Researcher: The target is a bacterial hydrolase: MNAPRLEESAAGLLVVDVQERFAPVIFEWANLLARVDRLIRFFRLLRAPIGVTEQYPKGLGATVTEIREALGGDAAWTLAKTRFSSAGTPALLQPFRDSGRRQWVLCGIEAHVCVQQTALDLLAEGFEVFLPADAVSSRRAADRNAALDRLARAGAIVSTSESLIFEILRDATHPLFKSASALVKS
The starting minibinder is: MSERYEQAKRQAEEARRRVREEFPDYDPDEPPDSPEAEEAAYIAFLYYYFKDAAEEMRREEER

In silico complex, binder last:
Amino acid sequence: MNAPRLEESAAGLLVVDVQERFAPVIFEWANLLARVDRLIRFFRLLRAPIGVTEQYPKGLGATVTEIREALGGDAAWTLAKTRFSSAGTPALLQPFRDSGRRQWVLCGIEAHVCVQQTALDLLAEGFEVFLPADAVSSRRAADRNAALDRLARAGAIVSTSESLIFEILRDATHPLFKSASALVKS
Amino acid sequence: MSERYEQAKRQAEEARRRVREEFPDYDPDEPPDSPEAEEAAYIAFLYYYFKDAAEEMRREEER
Repeated sequence: MNAPRLEESAAGLLVVDVQERFAPVIFEWANLLARVDRLIRFFRLLRAPIGVTEQYPKGLGATVTEIREALGGDAAWTLAKTRFSSAGTPALLQPFRDSGRRQWVLCGIEAHVCVQQTALDLLAEGFEVFLPADAVSSRRAADRNAALDRLARAGAIVSTSESLIFEILRDATHPLFKSASALVKS
Repeated sequence: MSERYEQAKRQAEEARRRVREEFPDYDPDEPPDSPEAEEAAYIAFLYYYFKDAAEEMRREEER
């Protein structure tokens, strides 16, 4: 199996269901927010597309304030859904295809539900999927860990937010190296 | 009990209240057959989602 590397010109970010009502129940919520925030700010520096999804916001609330602030109005699309997958129909796949990006970093919750089903659908459609293990979570660590293991076996690349950021940079001479290093340190 | 536990409990009870008050004809033993019934079923699921999460927190704190 090929081991693709994340490429600046091919990459997009999908922020899955990081919503108000999940805050008290998600394993390591504060860490999750920090790592999702880091990825958002980095993808904004790249001027790369960022998609955002919300599961049933009438019942689960809106994307949390911290993440909306990190986005700063730069989301390429926002989708409210009741399907668990963000890519499970032709209509849901269309924003991914319209972006022209073939590599997708998925972060958010829940790792074993919406993230997993989205990842599997994107892989089936020929996209390359990257999963920062420190930027996905579930109510229980065991569910997150099982999802990451399953998705790695399915062909997704499991990594971390820091590793993916430096993988895009390739070299310390990259114009964004200083800005990216500051994000990783925070 | 922790603040997170109390928040999860309140969210579970809010979901339960919403099903009872907003969807009084909802029957959890029947497959939903309308958009209204599908919404009620999802809120009923959220009750269990938050209730089970709260119970897990309680069990972990007692360990």

Modeller: All structures and binding effects here are a model's predictions, not measurements.

Researcher: What comes of changing binder arginine 4 to asparagine and glutamate 56 to phenylalanine? Arg4 rests on target Pro24 and hydrogen-bonds to its backbone, while Glu56 only grazes target Arg140.

Modeller: The design ranks higher and becomes the current lead. Asn4 keeps the packing without the bond, and Phe56 lies against Arg140. Binder Asp52 gains salt bridges to target Arg139 and Arg140, though binder Arg59 brings a like charge near Arg140. Either substitution could explain the gain.

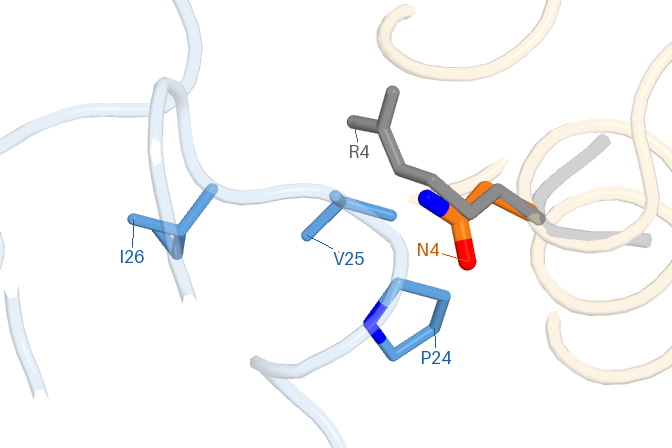
Arginine 4 (gray) to asparagine (orange), with target Pro24, Val25 and Ile26 in blue. These views use one predicted model apiece and draw its polar contacts as dashes; the description keeps to bonds found in a majority of the models.

Researcher: What about binder glutamate 39 to lysine and aspartate 52 to asparagine? Glu39 packs and hydrogen-bonds with target Tyr56 and pairs with target Lys58; Asp52 bridges the two target arginines.

Modeller: This ranks far lower, and the lead stays. The binder cannot be placed reliably. Removing both acids and putting a positive charge beside Lys58 probably spoils the charge match.

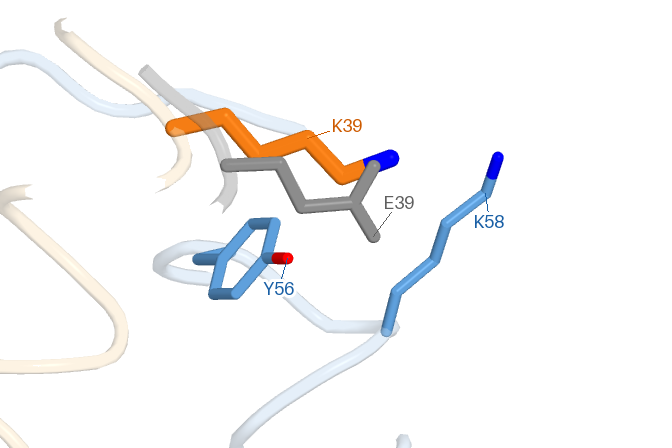
Glutamate 39 to lysine, with target Tyr56 and Lys58.

Researcher: And binder lysine 9 to leucine with glutamine 11 to tyrosine, in the first helix? Lys9 has no lasting target contact; Gln11 touches target Arg21 and hydrogen-bonds to its backbone.

Modeller: It is predicted to bind more tightly, and both substitutions carry forward. Tyr11 loses the bond but spans target Arg21 and Pro24. Leu9 stays off the interface, so the ring's broader packing is a plausible cause, though it isn't isolated.

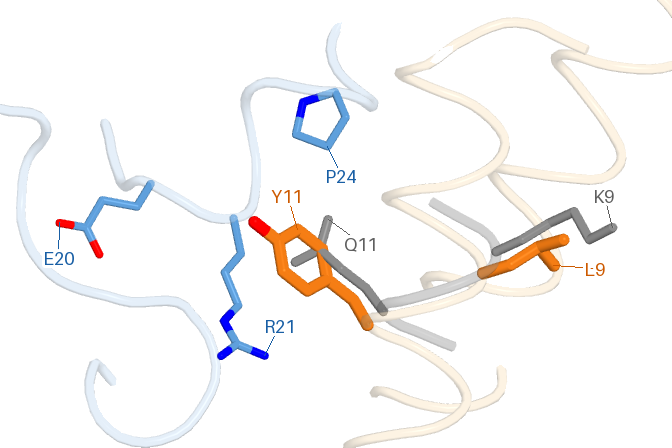
Glutamine 11 to tyrosine and lysine 9 to leucine, with target Glu20, Arg21 and Pro24.

Researcher: How does binder isoleucine 43 to leucine fare? Ile43, in the second helix, leans on target Tyr56.

Modeller: It ranks higher and takes over as the current lead. Leu43 touches the same residue, so the contacts don't explain the gain. Branching farther from the backbone may suit the ring or the helix.

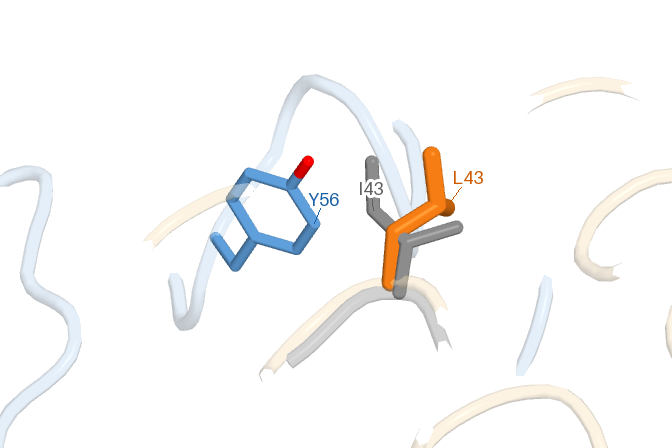
Isoleucine 43 to leucine, with target Tyr56.

Researcher: Take binder tyrosine 42 to phenylalanine and leucine 46 to phenylalanine. Tyr42 sits against target Gln55, Tyr56 and Thr82, hydrogen-bonding to Gln55; Leu46 meets target Tyr56, Gly59 and Leu60.

Modeller: That design is predicted to bind more weakly and is dropped. Phe42 adds contact with target Phe84 but loses the hydrogen bond, and Phe46 loses Gly59. The missing hydroxyl or the bulk at 46 could be responsible.

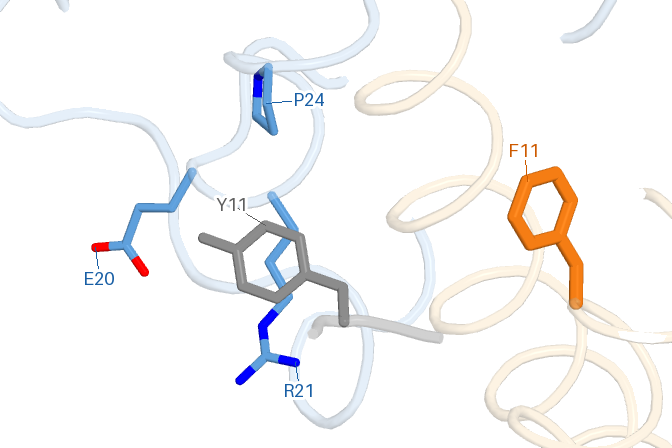
Tyrosine 11 to phenylalanine, laid onto the earlier design's pose, with target Glu20, Arg21 and Pro24.

Researcher: Just before that pair, and against the same lead, comes binder tyrosine 11 to phenylalanine with methionine 57 to aspartate. Tyr11 covers target Arg21 and Pro24, while Met57 brushes target Pro24 and Val25. How does that compare?

Modeller: It ranks far lower than the current lead and has no dependable bound arrangement. A charge beside those nonpolar target residues may be costly, but so may the loss of the hydroxyl at 11.

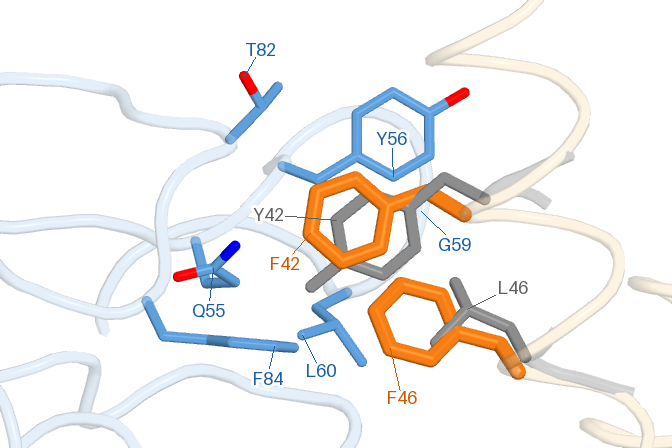
Tyrosine 42 to phenylalanine and leucine 46 to phenylalanine, with target Gln55, Tyr56, Leu60 and Phe84.

Researcher: What of binder glutamate 39 to methionine and tyrosine 42 to tryptophan? Both old residues touch target Tyr56, with Glu39 also holding target Lys58 and Tyr42 target Gln55.

Modeller: The ranking is lower, so the lead stands. Met39 keeps only its packing, and Trp42 reaches target Phe84 but loses the Gln55 bond. Extra nonpolar surface seems a poor trade for these polar links.

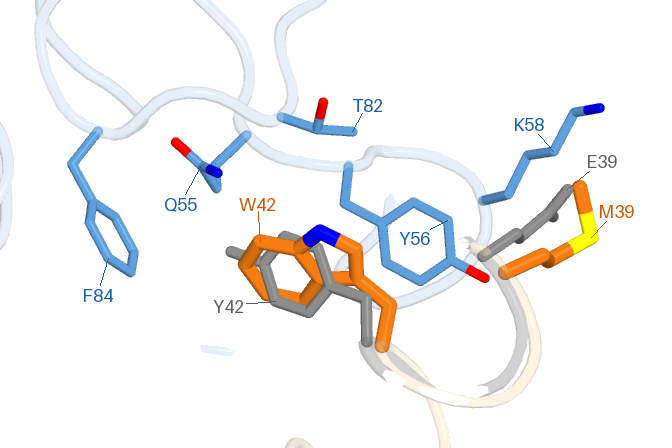
Tyrosine 42 to tryptophan and glutamate 39 to methionine, with target Gln55, Tyr56, Lys58 and Phe84.

Researcher: And binder tyrosine 11 to glutamate with tyrosine 49 to aspartate? Tyr11 lies over target Arg21 and Pro24. Tyr49 nestles against target Phe22, Glu110 and Arg139, hydrogen-bonding to the latter two.

Modeller: It ranks far lower and is discarded. No reliable complex emerges. Losing two rings probably removes much packing, and Asp49 might repel Glu110.

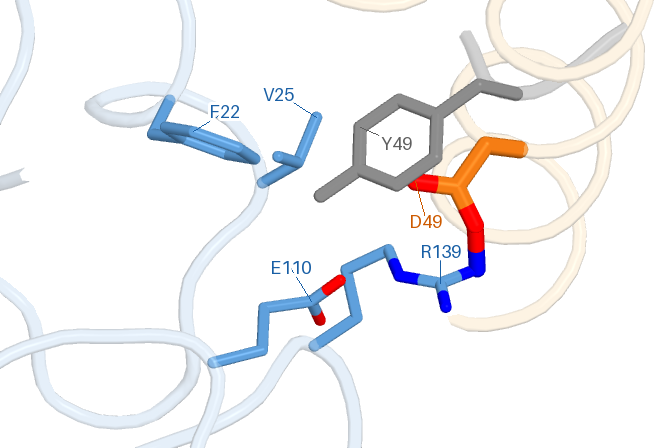
Tyrosine 49 to aspartate, with target Phe22, Val25, Glu110 and Arg139.

Researcher: Consider binder glutamate 39 to tyrosine and leucine 46 to isoleucine. Glu39 engages target Tyr56 and Lys58, and Leu46 target Tyr56, Gly59 and Leu60.

Modeller: Predicted binding is weaker, leaving the lead unchanged. Ile46 keeps the same partners, while Tyr39 packs against Tyr56 without the hydrogen bond or salt bridge. The lost acid is a likely cause, though isoleucine's shape may contribute.

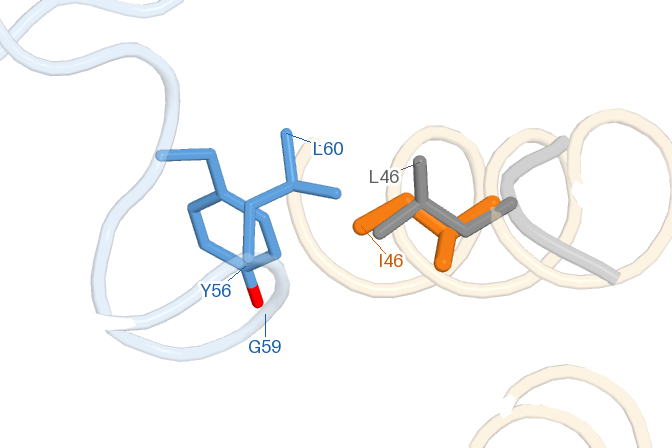
Leucine 46 to isoleucine, with target Tyr56, Gly59 and Leu60.

Researcher: What about binder glutamine 7 to arginine with leucine 46 to phenylalanine? Gln7 touches target Pro24, and Leu46 has those same three partners.

Modeller: This ranks lower and isn't kept. Arg7 still touches Pro24, but Phe46 again loses target Gly59, and binder Tyr42 stops packing against target Gln55. Both Phe46 designs fall behind, suggesting the ring fits poorly, though neither isolates it.

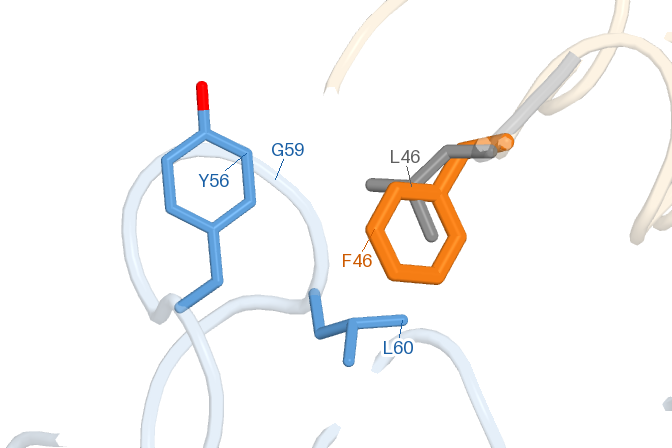
Leucine 46 to phenylalanine, with target Tyr56, Gly59 and Leu60.

Researcher: And binder alanine 15 to tyrosine with glutamate 39 to aspartate? Ala15 makes no consistent contact; Glu39 holds target Tyr56 and Lys58.

Modeller: The design is predicted to bind more tightly and becomes the current lead. Tyr15 hydrogen-bonds to target Arg21 and the backbone of target Gly59, also packing against that glycine. Asp39 keeps glutamate's contacts and adds a bond from its own backbone to Tyr56. Together these gains apparently outweigh binder Tyr42's lost packing against target Gln55.

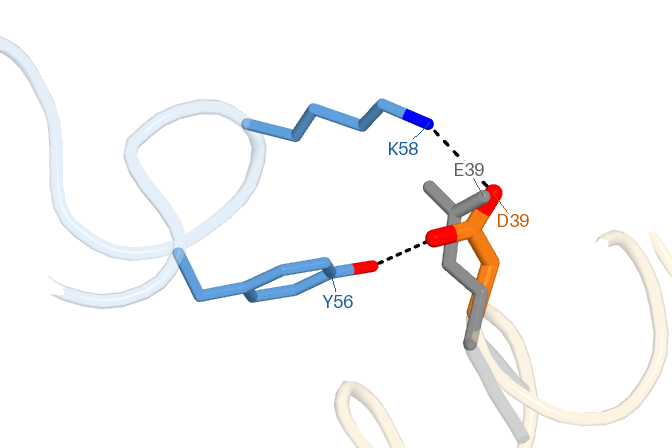
Glutamate 39 to aspartate, with target Tyr56 and Lys58.

Researcher: Starting from those contacts, what do binder tyrosine 15 to phenylalanine and aspartate 39 to glutamate do?

Modeller: They rank lower, so Tyr15 and Asp39 stay. Phe15 still meets target Gly59 but loses both hydrogen bonds, Glu39 lacks the backbone bond, and binder Leu46 loses Gly59. The hydroxyl, the shorter acid or both probably matter.

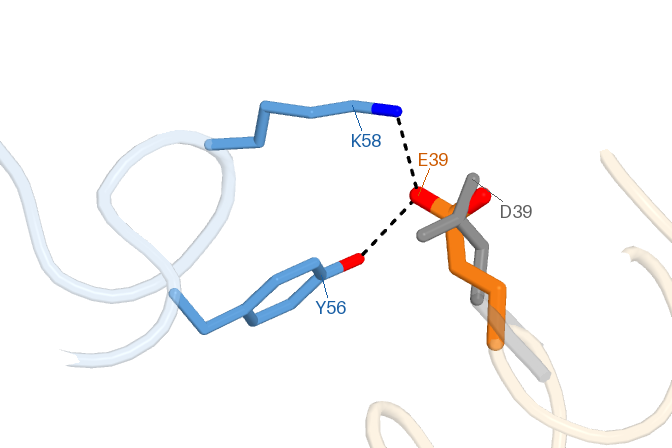
Aspartate 39 to glutamate, with target Tyr56 and Lys58.

Researcher: How about binder glutamate 14 to glutamine and tyrosine 49 to histidine? Glu14 forms a salt bridge with target Arg21; Tyr49 contacts target Phe22, Glu110 and Arg139.

Modeller: It is predicted to bind more weakly, and the lead holds. Gln14 hydrogen-bonds to Arg21, and His49 retains only Arg139. Lost charge pairing and a shorter reach could each contribute.

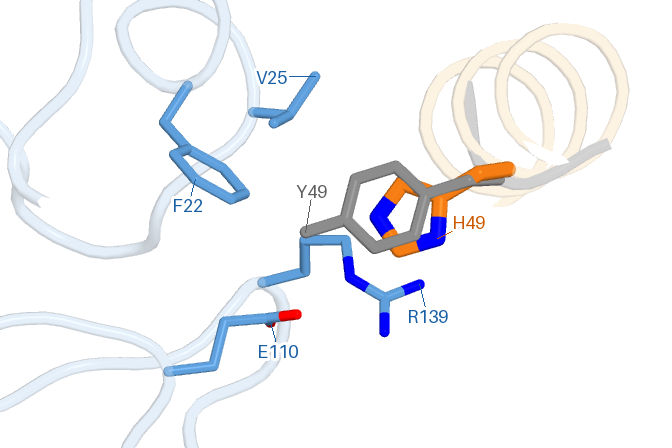
Tyrosine 49 to histidine, with target Phe22, Val25, Glu110 and Arg139.

Researcher: Take binder tyrosine 15 to aspartate with leucine 46 to isoleucine. Tyr15 links target Arg21 and Gly59; Leu46 rests on target Tyr56, Gly59 and Leu60.

Modeller: That ranks far lower and is dropped. Asp15 pairs with Arg21 but loses Gly59, while Ile46 keeps its partners. Binder Arg18 now lies near the like-charged Arg21, and binder Leu43 loses Tyr56. The salt bridge seemingly cannot offset these changes.

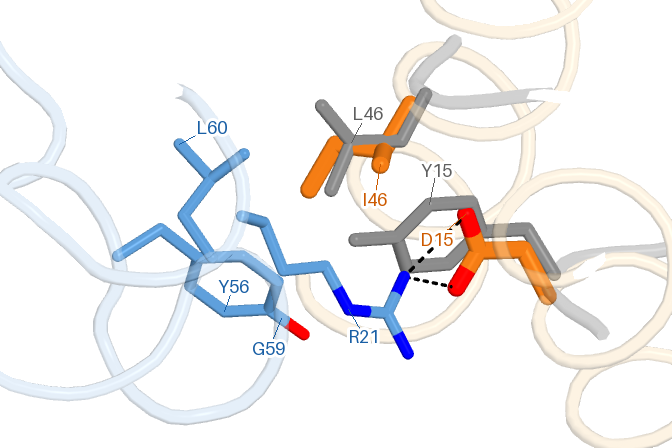
Leucine 46 to isoleucine and tyrosine 15 to aspartate, with target Arg21, Tyr56, Gly59 and Leu60.

Researcher: And binder arginine 18 to lysine with leucine 46 to valine? Arg18 hydrogen-bonds to the backbone of target Lys58, beside the patch Leu46 covers.

Modeller: It ranks lower than the current lead, which stays. Lys18 has no stable contact, Val46 only skims target Tyr56 and Leu60, and binder Asp39 loses its Tyr56 packing. Both replacements may be too short.

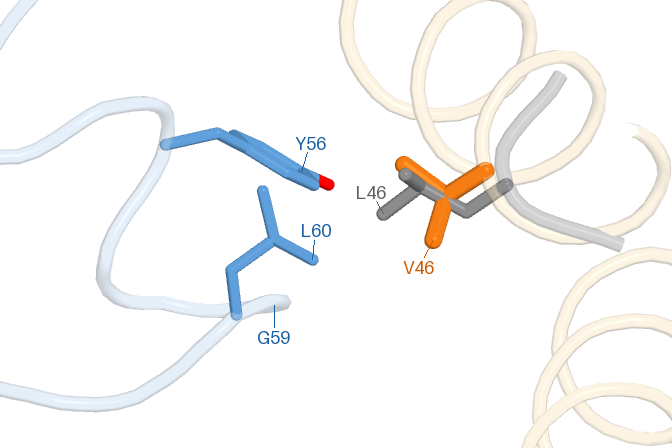
Leucine 46 to valine, with target Tyr56, Gly59 and Leu60.

Researcher: What of binder glutamine 7 to glutamate and phenylalanine 56 to glutamate? They touch target Pro24 and Arg140, respectively.

Modeller: The ranking is essentially unchanged, and the lead is retained. Both contacts persist, Glu56 adds a salt bridge to Arg140, and binder Met57 settles against target Val25. Charge pairing may stand in for the ring.

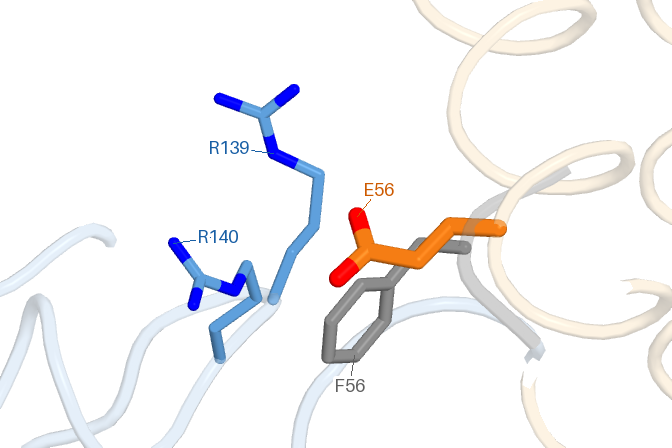
Phenylalanine 56 to glutamate, with target Arg139 and Arg140.

Researcher: Which design is best overall?

Modeller: The one carrying binder Asn4, Leu9, Tyr11, Tyr15, Asp39, Leu43 and Phe56, which ranks far higher than the start and has a confidently predicted interface: MSENYEQALRYAEEYRRRVREEFPDYDPDEPPDSPEAEDAAYLAFLYYYFKDAAEFMRREEER

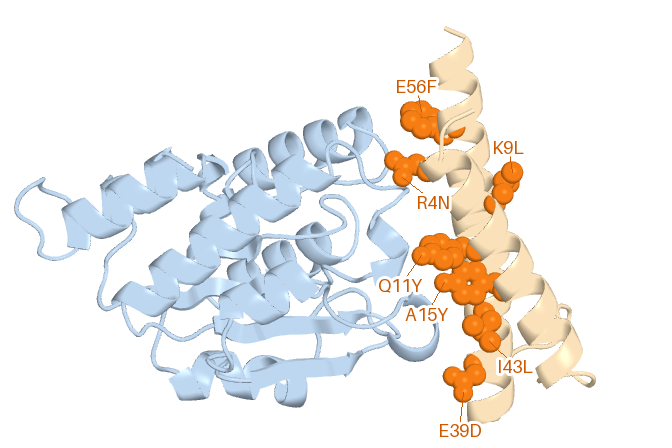
The final complex, with the target pale blue, the binder pale orange and substituted side chains as orange spheres.

Researcher: What does this target want from a binder?

Modeller: Along target Gln55 to Leu60, the predictions favor a binder with an acid at 39, aspartate in the best design, leucines at 43 and 46, and hydrogen bonds from Tyr42 and Arg18. Around target Arg21 and Pro24, they favor binder Tyr11, Glu14 and Tyr15, the last also reaching target Gly59.

Binder Tyr49 supplies packing and hydrogen bonds at target Glu110 and Arg139. Binder Phe50 and Ala53 cover target Val25 but are never varied, while binder positions 7 and 56 appear tolerant.

Most substitutions come in pairs, so individual blame is uncertain. Still, the predictions argue against removing the binder's acid at 39, stripping its interface tyrosines of hydroxyls, or replacing Leu46 with a ring or a beta-branched residue. The largest drops accompany acids at binder positions 11, 15, 49 or 57, and lysine at 39 with asparagine at 52.